# Nanobody recognition of a peptidyl-prolyl isomerase from Leyella lascolaii

Target, peptidyl-prolyl cis-trans isomerase from Leyella lascolaii: MNRKEVYRRQNESFMARMADGEGVRELEGGVLYKVLAEGSGSVVAGPRSIVTVHYTGTLVSGTVFDDSRVRPCPEAFRVDTLIEGLRTALCHMRSGDRWQVFVPWQKGYGRKASGDIPGCSALVFDIELINVE

Starting nanobody, numbered sequentially like the target: EVQLAESGGGLVEPGGSLRLSCAASGRSIIFYPMGWGRQAPGKQRELVATISSLGSTNYVDSVKGRFTISRDNAKNTVYLQMNSLKPEDTAVYYCNAQRAGILAYVYNSWGQGTQVTVSS

Here is the predicted structure of the unmutated complex.
């Protein structure tokens, strides 16, 4: 079994283990989440909404590939420009929510490497939804 | 929408040193992994050095130990210190900004390039 296939199976096994985790719930497409903090907002994002977030993204190894929290400002994105797994999660979140989101590789970047993210990576986000417009 | 402008290229003798600079504008580089690529005549452009938004560096074997990438986020500038230059290092050097991790489509932004020529 080559290195790429070993890595893919490690990432798939990670998702299977997280699915059994305490407080972990499942969304469409195998996206998983755990609530870290509940917000008080009433607005739910749609695909064309602009969301303002703070996030930290990690690989299953624990390697941080991006962290908005080391920068001075939260970041705004239109939901439909985000990877599919985050689009799914954000459309279920309310303003003020902070979730740990587990994105299977099929809903992240798929089989192709993207920058420092290897192909077939599950992605772990600690994401805080600050505002929805 | 980050714009990149390279400078510091030139003609240098083998064994010499050059320091390339990349001035970024439009957005702060704190949001971007940065890098330097090079393209020699008739060859594909290759990334030779990268530095993450958190400061972690990586190099291709052919430049490891000779080249050092660094970033100065306050000046919105990335540098490539090139030591012990060889004729094989002759190329146009391009600054690179990547964005990954949350966007479905990863953009690569490249500068216009600066020529480095190593010849006796």
């Amino acid at each position: 079994m080559n290195r790429k296939e070993v890595y893919r199976r490690q990432n798939e096994s990670f998702m299977a283990r997280m699915a059994d985790g305490e407080g972990v719930r499942e969304l469409e497409g195998g996206v998983l989440y755990k609530v870290l903090a509940e917000g008080s907002g009433s607005v739910v994002a749609g695909p064309r909404s602009i969301v303002t977030v703070h996030y930290t993204g990690t690989l299953v190894s624990g390697t941080v590939f991006d962290d908005s929290r080391v920068r001075p400002c939260p970041e705004a994105f239109r939901v439909d420009t985000l990877i599919e797994g985050l689009r799914t999660a954000l459309c279920h979140m309310r303003s003020g929510d902070r979730w740990q989101v587990f994105v299977p590789w099929q809903k992240g970047y798929g089989r192709k490497a993207s920058g420092d993210i290897p192909g077939c990576s599950a992605l772990v986000f600690d994401i805080e939804l600050i505002n929805v417009e | 929408e980050v714009q990149l402008a390279e400078s510091g290229g030139g003609l240098v003798e083998p064994g010499g040193s050059l320091r390339l600079s990349c001035a970024a504008s439009g957005r702060s580089i704190i949001f971007y992994p940065m890098g330097w690529g090079r393209q020699a005549p008739g060859k594909q452009r290759e990334l030779v050095a990268t530095i993450s938004s958190l400061g972690s560096t990586n190099y291709v074997d052919s430049v490891k130990g000779r080249f050092t990438i660094s970033r100065d986020n306050a000046k919105n500038t990335v540098y490539l210190q090139m030591n012990s230059l060889k004729p094989e290092d002759t190329a146009v050097y391009y600054c690179n900004a990547q964005r990954a991790g949350i966007l479905a489509y990863v953009y690569n932004s490249w500068g216009q390039g600066t020529q480095v020529t190593v010849s006796s």

All structures and binding effects described here were predicted by computer, and none was measured.

## Candidate 1: I102K

Ile102, in the nanobody's CDR3, rested against the target's Tyr55, Phe77, Leu82 and Leu86, while its backbone hydrogen-bonded to Ile83 and Tyr109. The model suggested that I102K hindered recognition of the target. The candidate could not be placed with confidence, and the starting design remained the current lead. Lysine probably suited this hydrophobic pocket poorly, since burying a charge without a partner is costly.

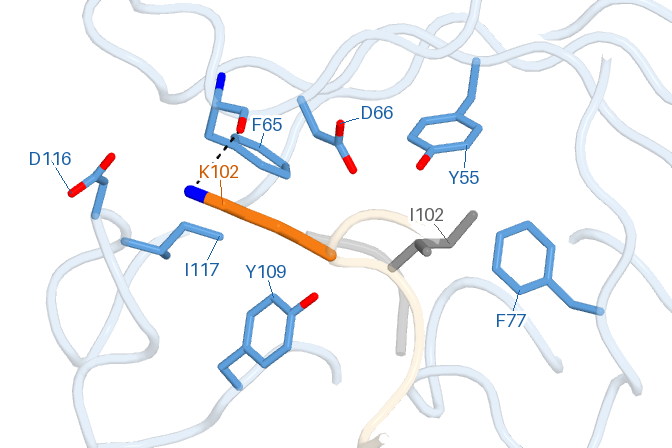
I102K is shown with the old side chain in gray, the new one in orange and target residues, including Tyr55, Phe77 and Tyr109, in blue. These views use one predicted model apiece and draw its polar contacts as dashes; the description keeps to bonds found in a majority of the models.

## Candidate 2: I30R and L103E

In CDR1, Ile30 touched the target's Arg71 and Pro72. In CDR3, Leu103 lay against target Phe77 and Thr81 and made a backbone hydrogen bond to Tyr109. Following I30R and L103E, the target was predicted to be bound about as well as by the current lead. No reliable pose emerged to show whether both charges were tolerated or their effects cancelled. The pair was not kept.

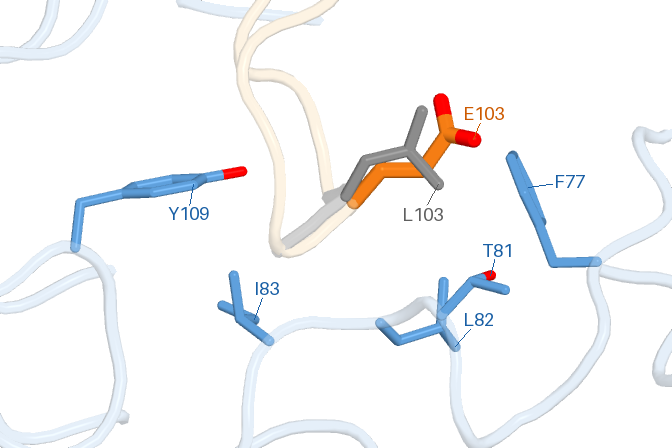
L103E is shown beside target Phe77, Thr81 and Tyr109.

## Candidate 3: I30S and A104G

These replacements shortened Ile30, beside target Arg71 and Pro72, and CDR3's Ala104, whose backbone paired with that of target Thr81. Together they made for a worse predicted binder, with an uncertain pose, and were dropped. Serine may have given up useful packing, or glycine may have loosened the loop.

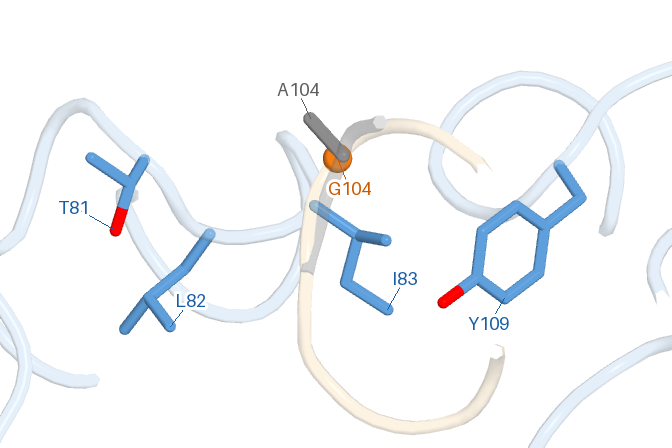
A104G is shown near target Thr81, Leu82 and Ile83.

## Candidate 4: Q98E and L103E

Gln98 of CDR3 only grazed the target's Gly115, while Leu103 contacted target Phe77, Thr81 and Tyr109. Predicted affinity following Q98E and L103E turned out higher, and this candidate became the current lead.

Glu98 settled against Gly115 and hydrogen-bonded to its backbone. Glu103 kept the Phe77 contact and the Tyr109 bond but no longer packed on Thr81. Elsewhere, the nanobody's Arg27 formed a salt bridge with target Glu75, though close to the like-charged Arg71. Its Ile30 and Phe31 left Arg71, and Phe31 took over from Leu54 against target Val64. The firmer hold on Gly115 plausibly helped, but neither replacement was tested alone.

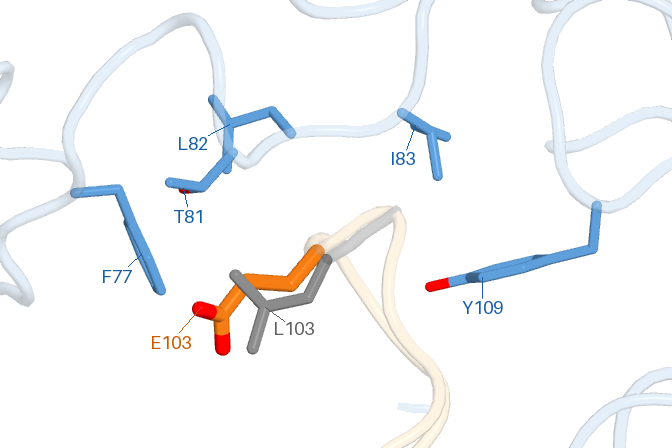
L103E is shown with target Phe77, Thr81, Leu82, Ile83 and Tyr109.

## Candidate 5: E98Y and I102S

E98Y exchanged the glutamate bonded to target Gly115 for an aromatic ring, and I102S put a small polar residue where isoleucine had met target Tyr55, Phe77, Leu82 and Leu86. The model suggested that the pair greatly hindered recognition. It gave no trustworthy pose, and the pair was discarded. An underfilled pocket would agree with the result for I102K, although losing Glu98 may also have mattered.

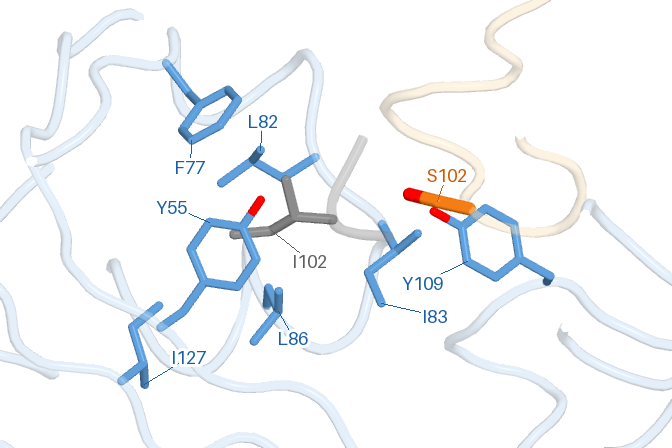
I102S, laid onto the earlier design's pose, is shown among target Tyr55, Phe77, Leu82 and Leu86.

## Candidate 6: G101L

Gly101 of CDR3 made a backbone hydrogen bond to the target's Tyr109. Following G101L, the target was expected to be bound far worse than by the current lead. The complex could not be modelled confidently, and glycine stayed. Lacking a side chain, glycine fits tight spaces and adopts unusual backbone angles, and either property may have been needed next to Ile102.

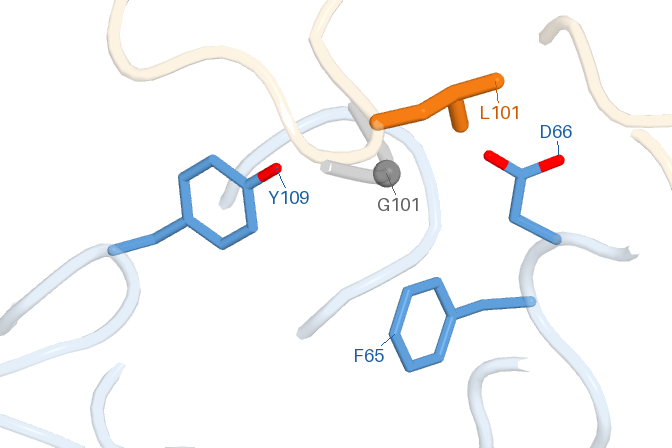
G101L is shown near target Phe65, Asp66 and Tyr109.

## Candidate 7: R99S

In the current lead, Arg99 of CDR3 hydrogen-bonded to target Tyr55 and formed a salt bridge with Asp66, while lying near the positive charge of Arg71. R99S made for a far worse predicted binder and was rejected. Its pose was unresolved, but serine was presumably too short to occupy the space or reach arginine's partners.

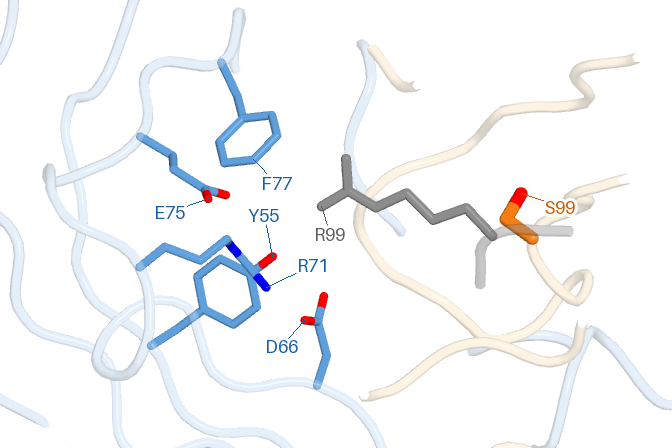
R99S, laid onto the earlier design's pose, is shown with target Tyr55, Asp66 and Arg71.

## Candidate 8: R99Y

R99Y replaced the same arginine, with its bonds to target Tyr55 and Asp66 and its proximity to Arg71. Predicted affinity turned out higher, and the candidate became the current lead. Tyr99 made no persistent contact with the target, so new bonds did not explain the gain. Relief of repulsion from Arg71 may have contributed, but serine had removed that charge too. The position seemed to favor a side chain that was large as well as neutral.

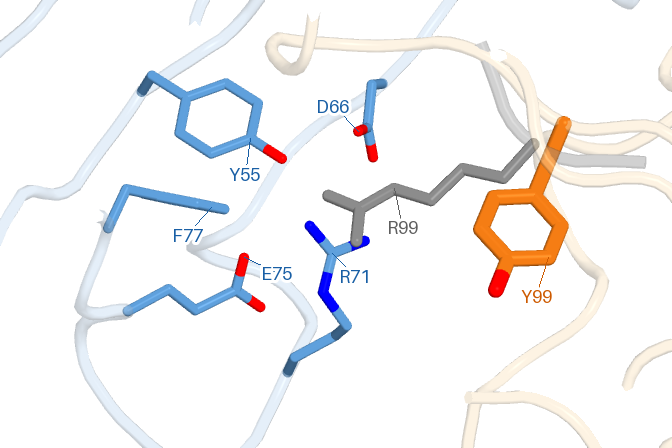
R99Y is shown with target Tyr55, Asp66 and Arg71.

## Candidate 9: S28T and P33L

Both replacements fell in CDR1, where Ser28 had no lasting target contact and Pro33 lay against the target's Gly115 and Asp116. The model suggested that S28T and P33L greatly enhanced recognition, and both were carried forward in the current lead.

Thr28 merely brushed target Arg71, and Leu33 packed on Gly115. The more notable changes were elsewhere: the nanobody's Tyr99 now hydrogen-bonded to target Tyr55 and Asp66, and its Leu54 met Thr63, while its Arg27 lost the salt bridge to Glu75. Removing proline's backbone constraint may have let the loops seat better, though the two replacements could not be credited separately.

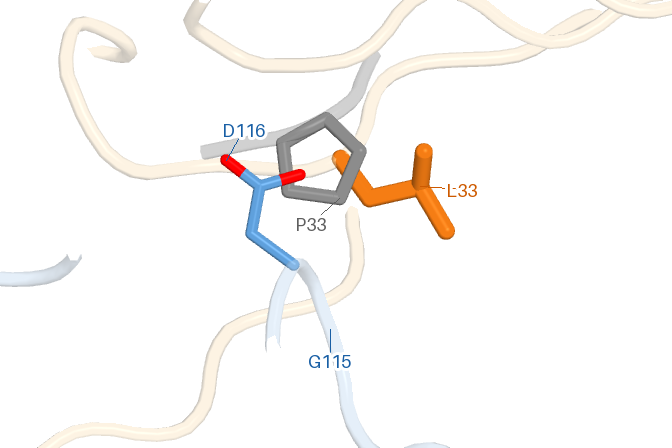
P33L is shown beside target Gly115 and Asp116.

## Candidate 10: L54R

Leu54, in CDR2, rested on the target's Thr63. Following L54R, the target was predicted to be bound about as well as by the current lead, which was retained. Arg54 made the same contact and gained no salt bridge. Its aliphatic stem could apparently stand in for leucine.

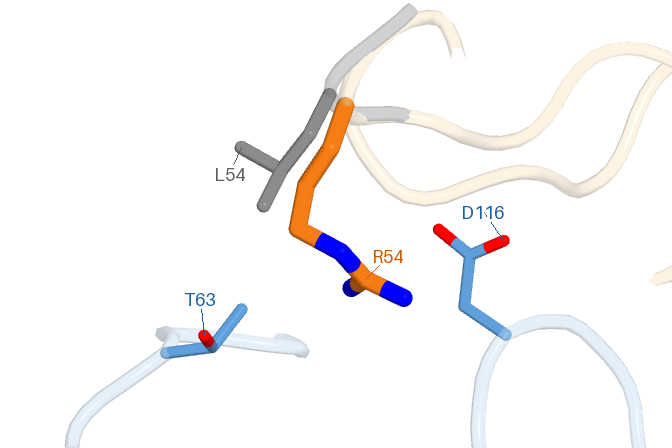
L54R is shown near target Thr63 and Asp116.

## Candidate 11: A104Y

Ala104 engaged the target through its backbone hydrogen bond with Thr81. A104Y made for an essentially unchanged binder in the prediction and was not adopted. Tyr104 preserved the bond and added packing against target Thr81, Leu82 and Ile83. The extra contact brought no evident benefit, suggesting that the position contributed mainly through its backbone.

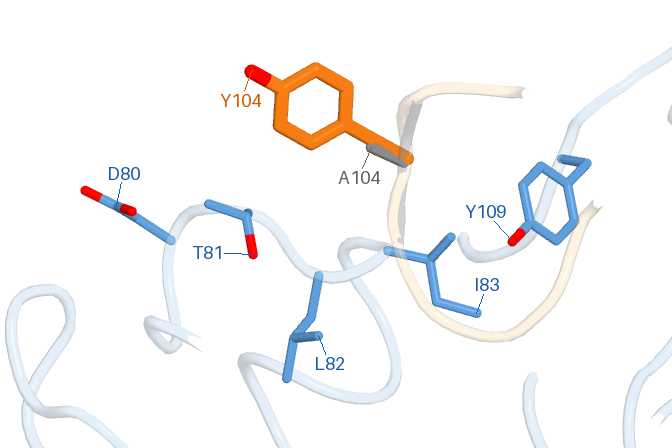
A104Y is shown with target Thr81, Leu82 and Ile83.

## Candidate 12: F31S and E103W

By this stage, Phe31 of CDR1 lay across the target's Val64, Phe65, Asp66, Asp67 and Val70, while Glu103 touched target Phe77 and bonded through its backbone to Tyr109. Predicted affinity following F31S and E103W turned out far lower, and the current lead stood.

Ser31 touched only Asp66, to which it hydrogen-bonded, and Trp103 reproduced the contacts of glutamate. The nanobody's Thr28 displaced its Arg27 against target Arg71. The likeliest cause of the decline was that a small polar group could not replace the ring's broad packing, although tryptophan may have carried its own cost.

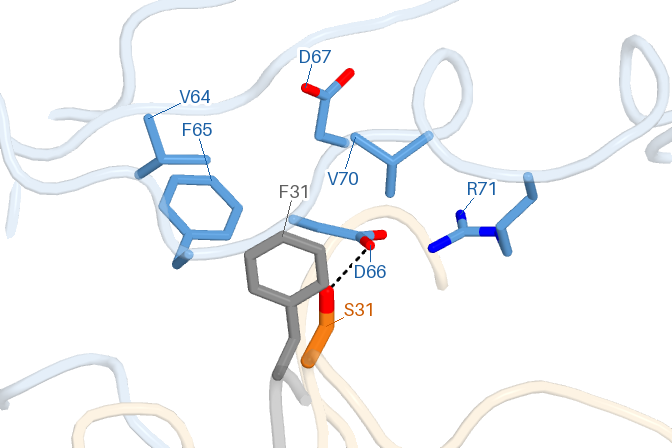
F31S is shown against target Val64, Phe65, Asp66, Asp67 and Val70.

## Candidate 13: A104L

A104L placed a branched side chain on the residue whose backbone paired with target Thr81. The model suggested that it did not appreciably affect recognition, and alanine was kept. Leu104 maintained the hydrogen bond and added nothing else, again pointing to a backbone role with room for different side chains.

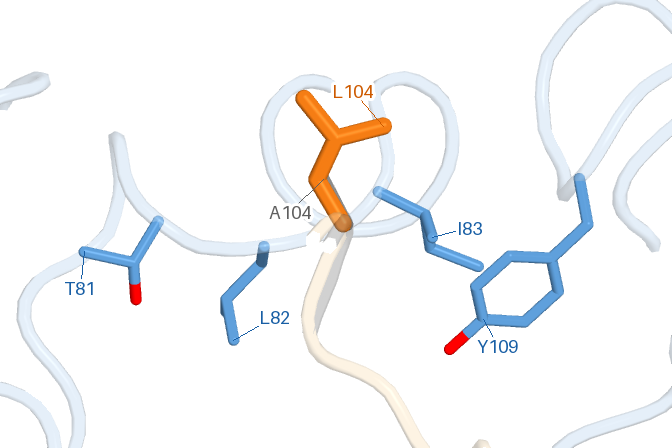
A104L is shown near target Thr81, Leu82 and Ile83.

## Candidate 14: F31G and Y99R

F31G removed the ring covering the target patch around Val64 and Val70. Y99R restored arginine where tyrosine had packed on target Asp66 and hydrogen-bonded to it and to Tyr55. Following these replacements, the target was expected to be bound far worse than by the current lead, and neither was kept.

Gly31 made only glancing contact with target Phe65 and Asp116. Arg99 recovered the Asp66 salt bridge, but lacked the Tyr55 bond and again sat near Arg71. The nanobody's Arg27 also lost its packing on Arg71, and its Ile102 lost contact with target Phe125. Diminished packing and renewed repulsion could both have contributed.

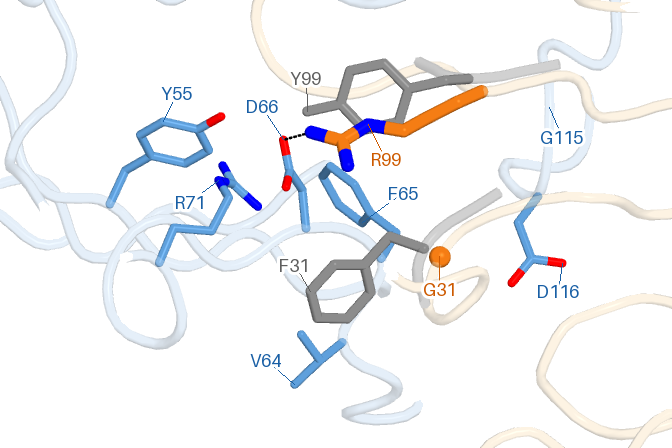
F31G and Y99R are shown with target Tyr55, Val64, Phe65, Asp66 and Arg71.

## Candidate 15: F31L and G101I

This candidate put aliphatic side chains in place of Phe31, on the target's Val64 and Val70 patch, and Gly101, backbone-bonded to target Tyr109. The pair made for a far worse predicted binder, with no dependable pose, and was set aside. Because G101L alone had been similarly damaging, bulk at position 101 may have been cause enough. Whether leucine could serve at position 31 remained open.

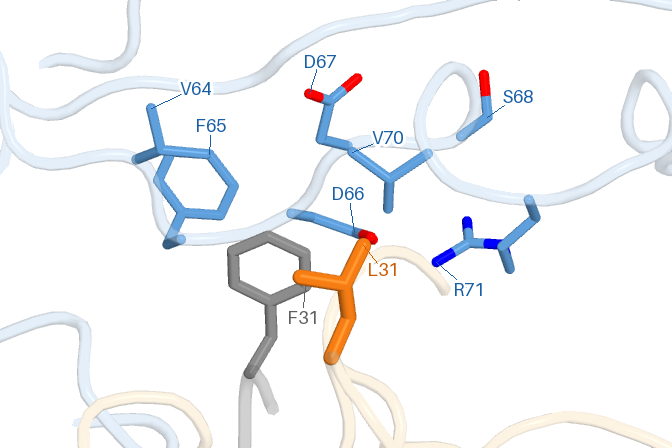
F31L is shown with target Val64, Phe65, Asp66, Asp67 and Val70.

## Candidate 16: L33R and E103R

Arginine replaced both Leu33, which packed on target Gly115, and Glu103, which contacted target Phe77 and Tyr109. Predicted affinity turned out lower, leaving the current lead in place. Both arginines retained those contacts, but the nanobody's Ile102 lost its backbone hydrogen bond to Tyr109. The charge reversal next door may have disturbed Ile102, though an effect of Arg33 could not be excluded.

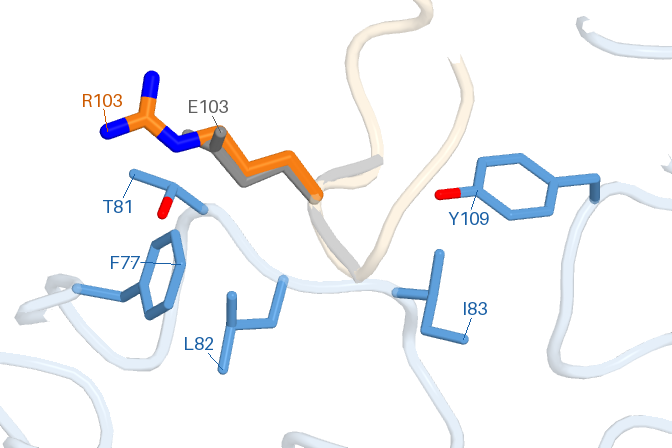
E103R is shown beside target Phe77, Thr81 and Tyr109.

## Candidate 17: L33K

L33K changed only the leucine resting on target Gly115. The model suggested that it left recognition about the same, and it was not adopted. Lys33 still packed on Gly115, probably through its methylene groups. A positive charge was thus tolerated here, which pointed tentatively to E103R as the greater liability in the preceding pair.

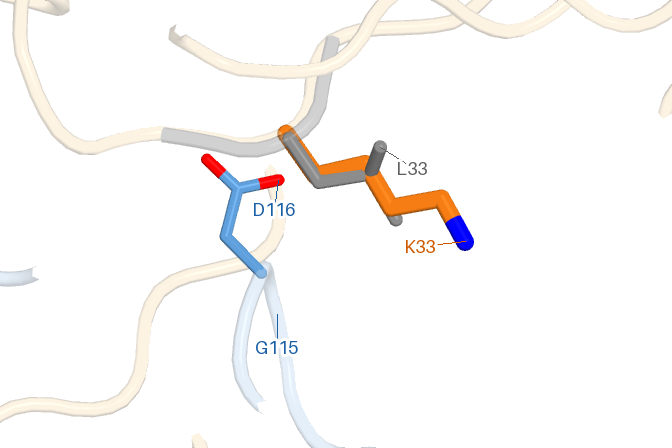
L33K is shown beside target Gly115 and Asp116.

## What the target asked of a binder

Candidate 9 was the best design overall, carrying S28T, P33L, Q98E, R99Y and L103E. It was predicted to bind far better than the starting nanobody, and its interface was modelled with confidence.

Final sequence: EVQLAESGGGLVEPGGSLRLSCAASGRTIIFYLMGWGRQAPGKQRELVATISSLGSTNYVDSVKGRFTISRDNAKNTVYLQMNSLKPEDTAVYYCNAEYAGIEAYVYNSWGQGTQVTVSS

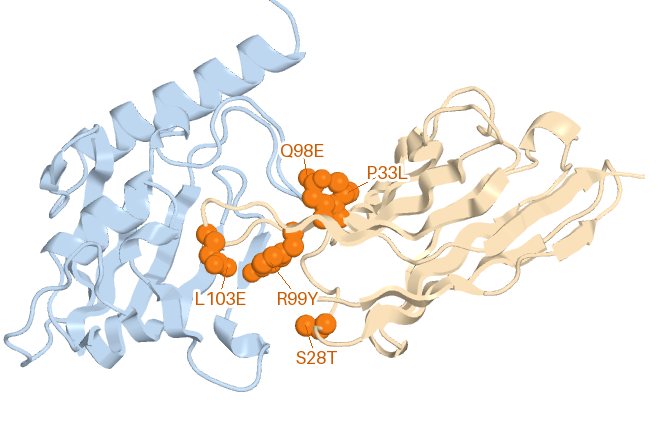
The final complex is shown with the target in pale blue, the nanobody in pale orange and the side chains that differ from the start as orange spheres.

The predictions favored an interface centered on CDR3, with hydrophobic Ile102 in the pocket formed by target Tyr55, Phe77, Leu82, Leu86 and Phe125, and with glycine preceding it. The backbone of nanobody residues 101 to 104 supplied hydrogen bonds to target Tyr109, Ile83 and Thr81. At position 99, large, neutral tyrosine was preferred and ultimately bonded to target Tyr55 and Asp66. Glutamates at 98 and 103 were favored as a pair, the former holding the target's Gly115 backbone.

In CDR1, the predictions supported keeping the broad ring of Phe31 over target Val64 and Val70, although it was only ever replaced alongside another residue. Thr28 with Leu33 was preferred to the original serine and proline. There was latitude for lysine at 33, arginine at 54 and tyrosine or leucine at 104, but none offered a predicted gain.

The changes to avoid, on these predictions, were a positive charge at 102, bulk at 101, and serine or a return to arginine at 99. Evidence from paired replacements also argued against small residues at 31 and 102 and, more tentatively, arginine at 103.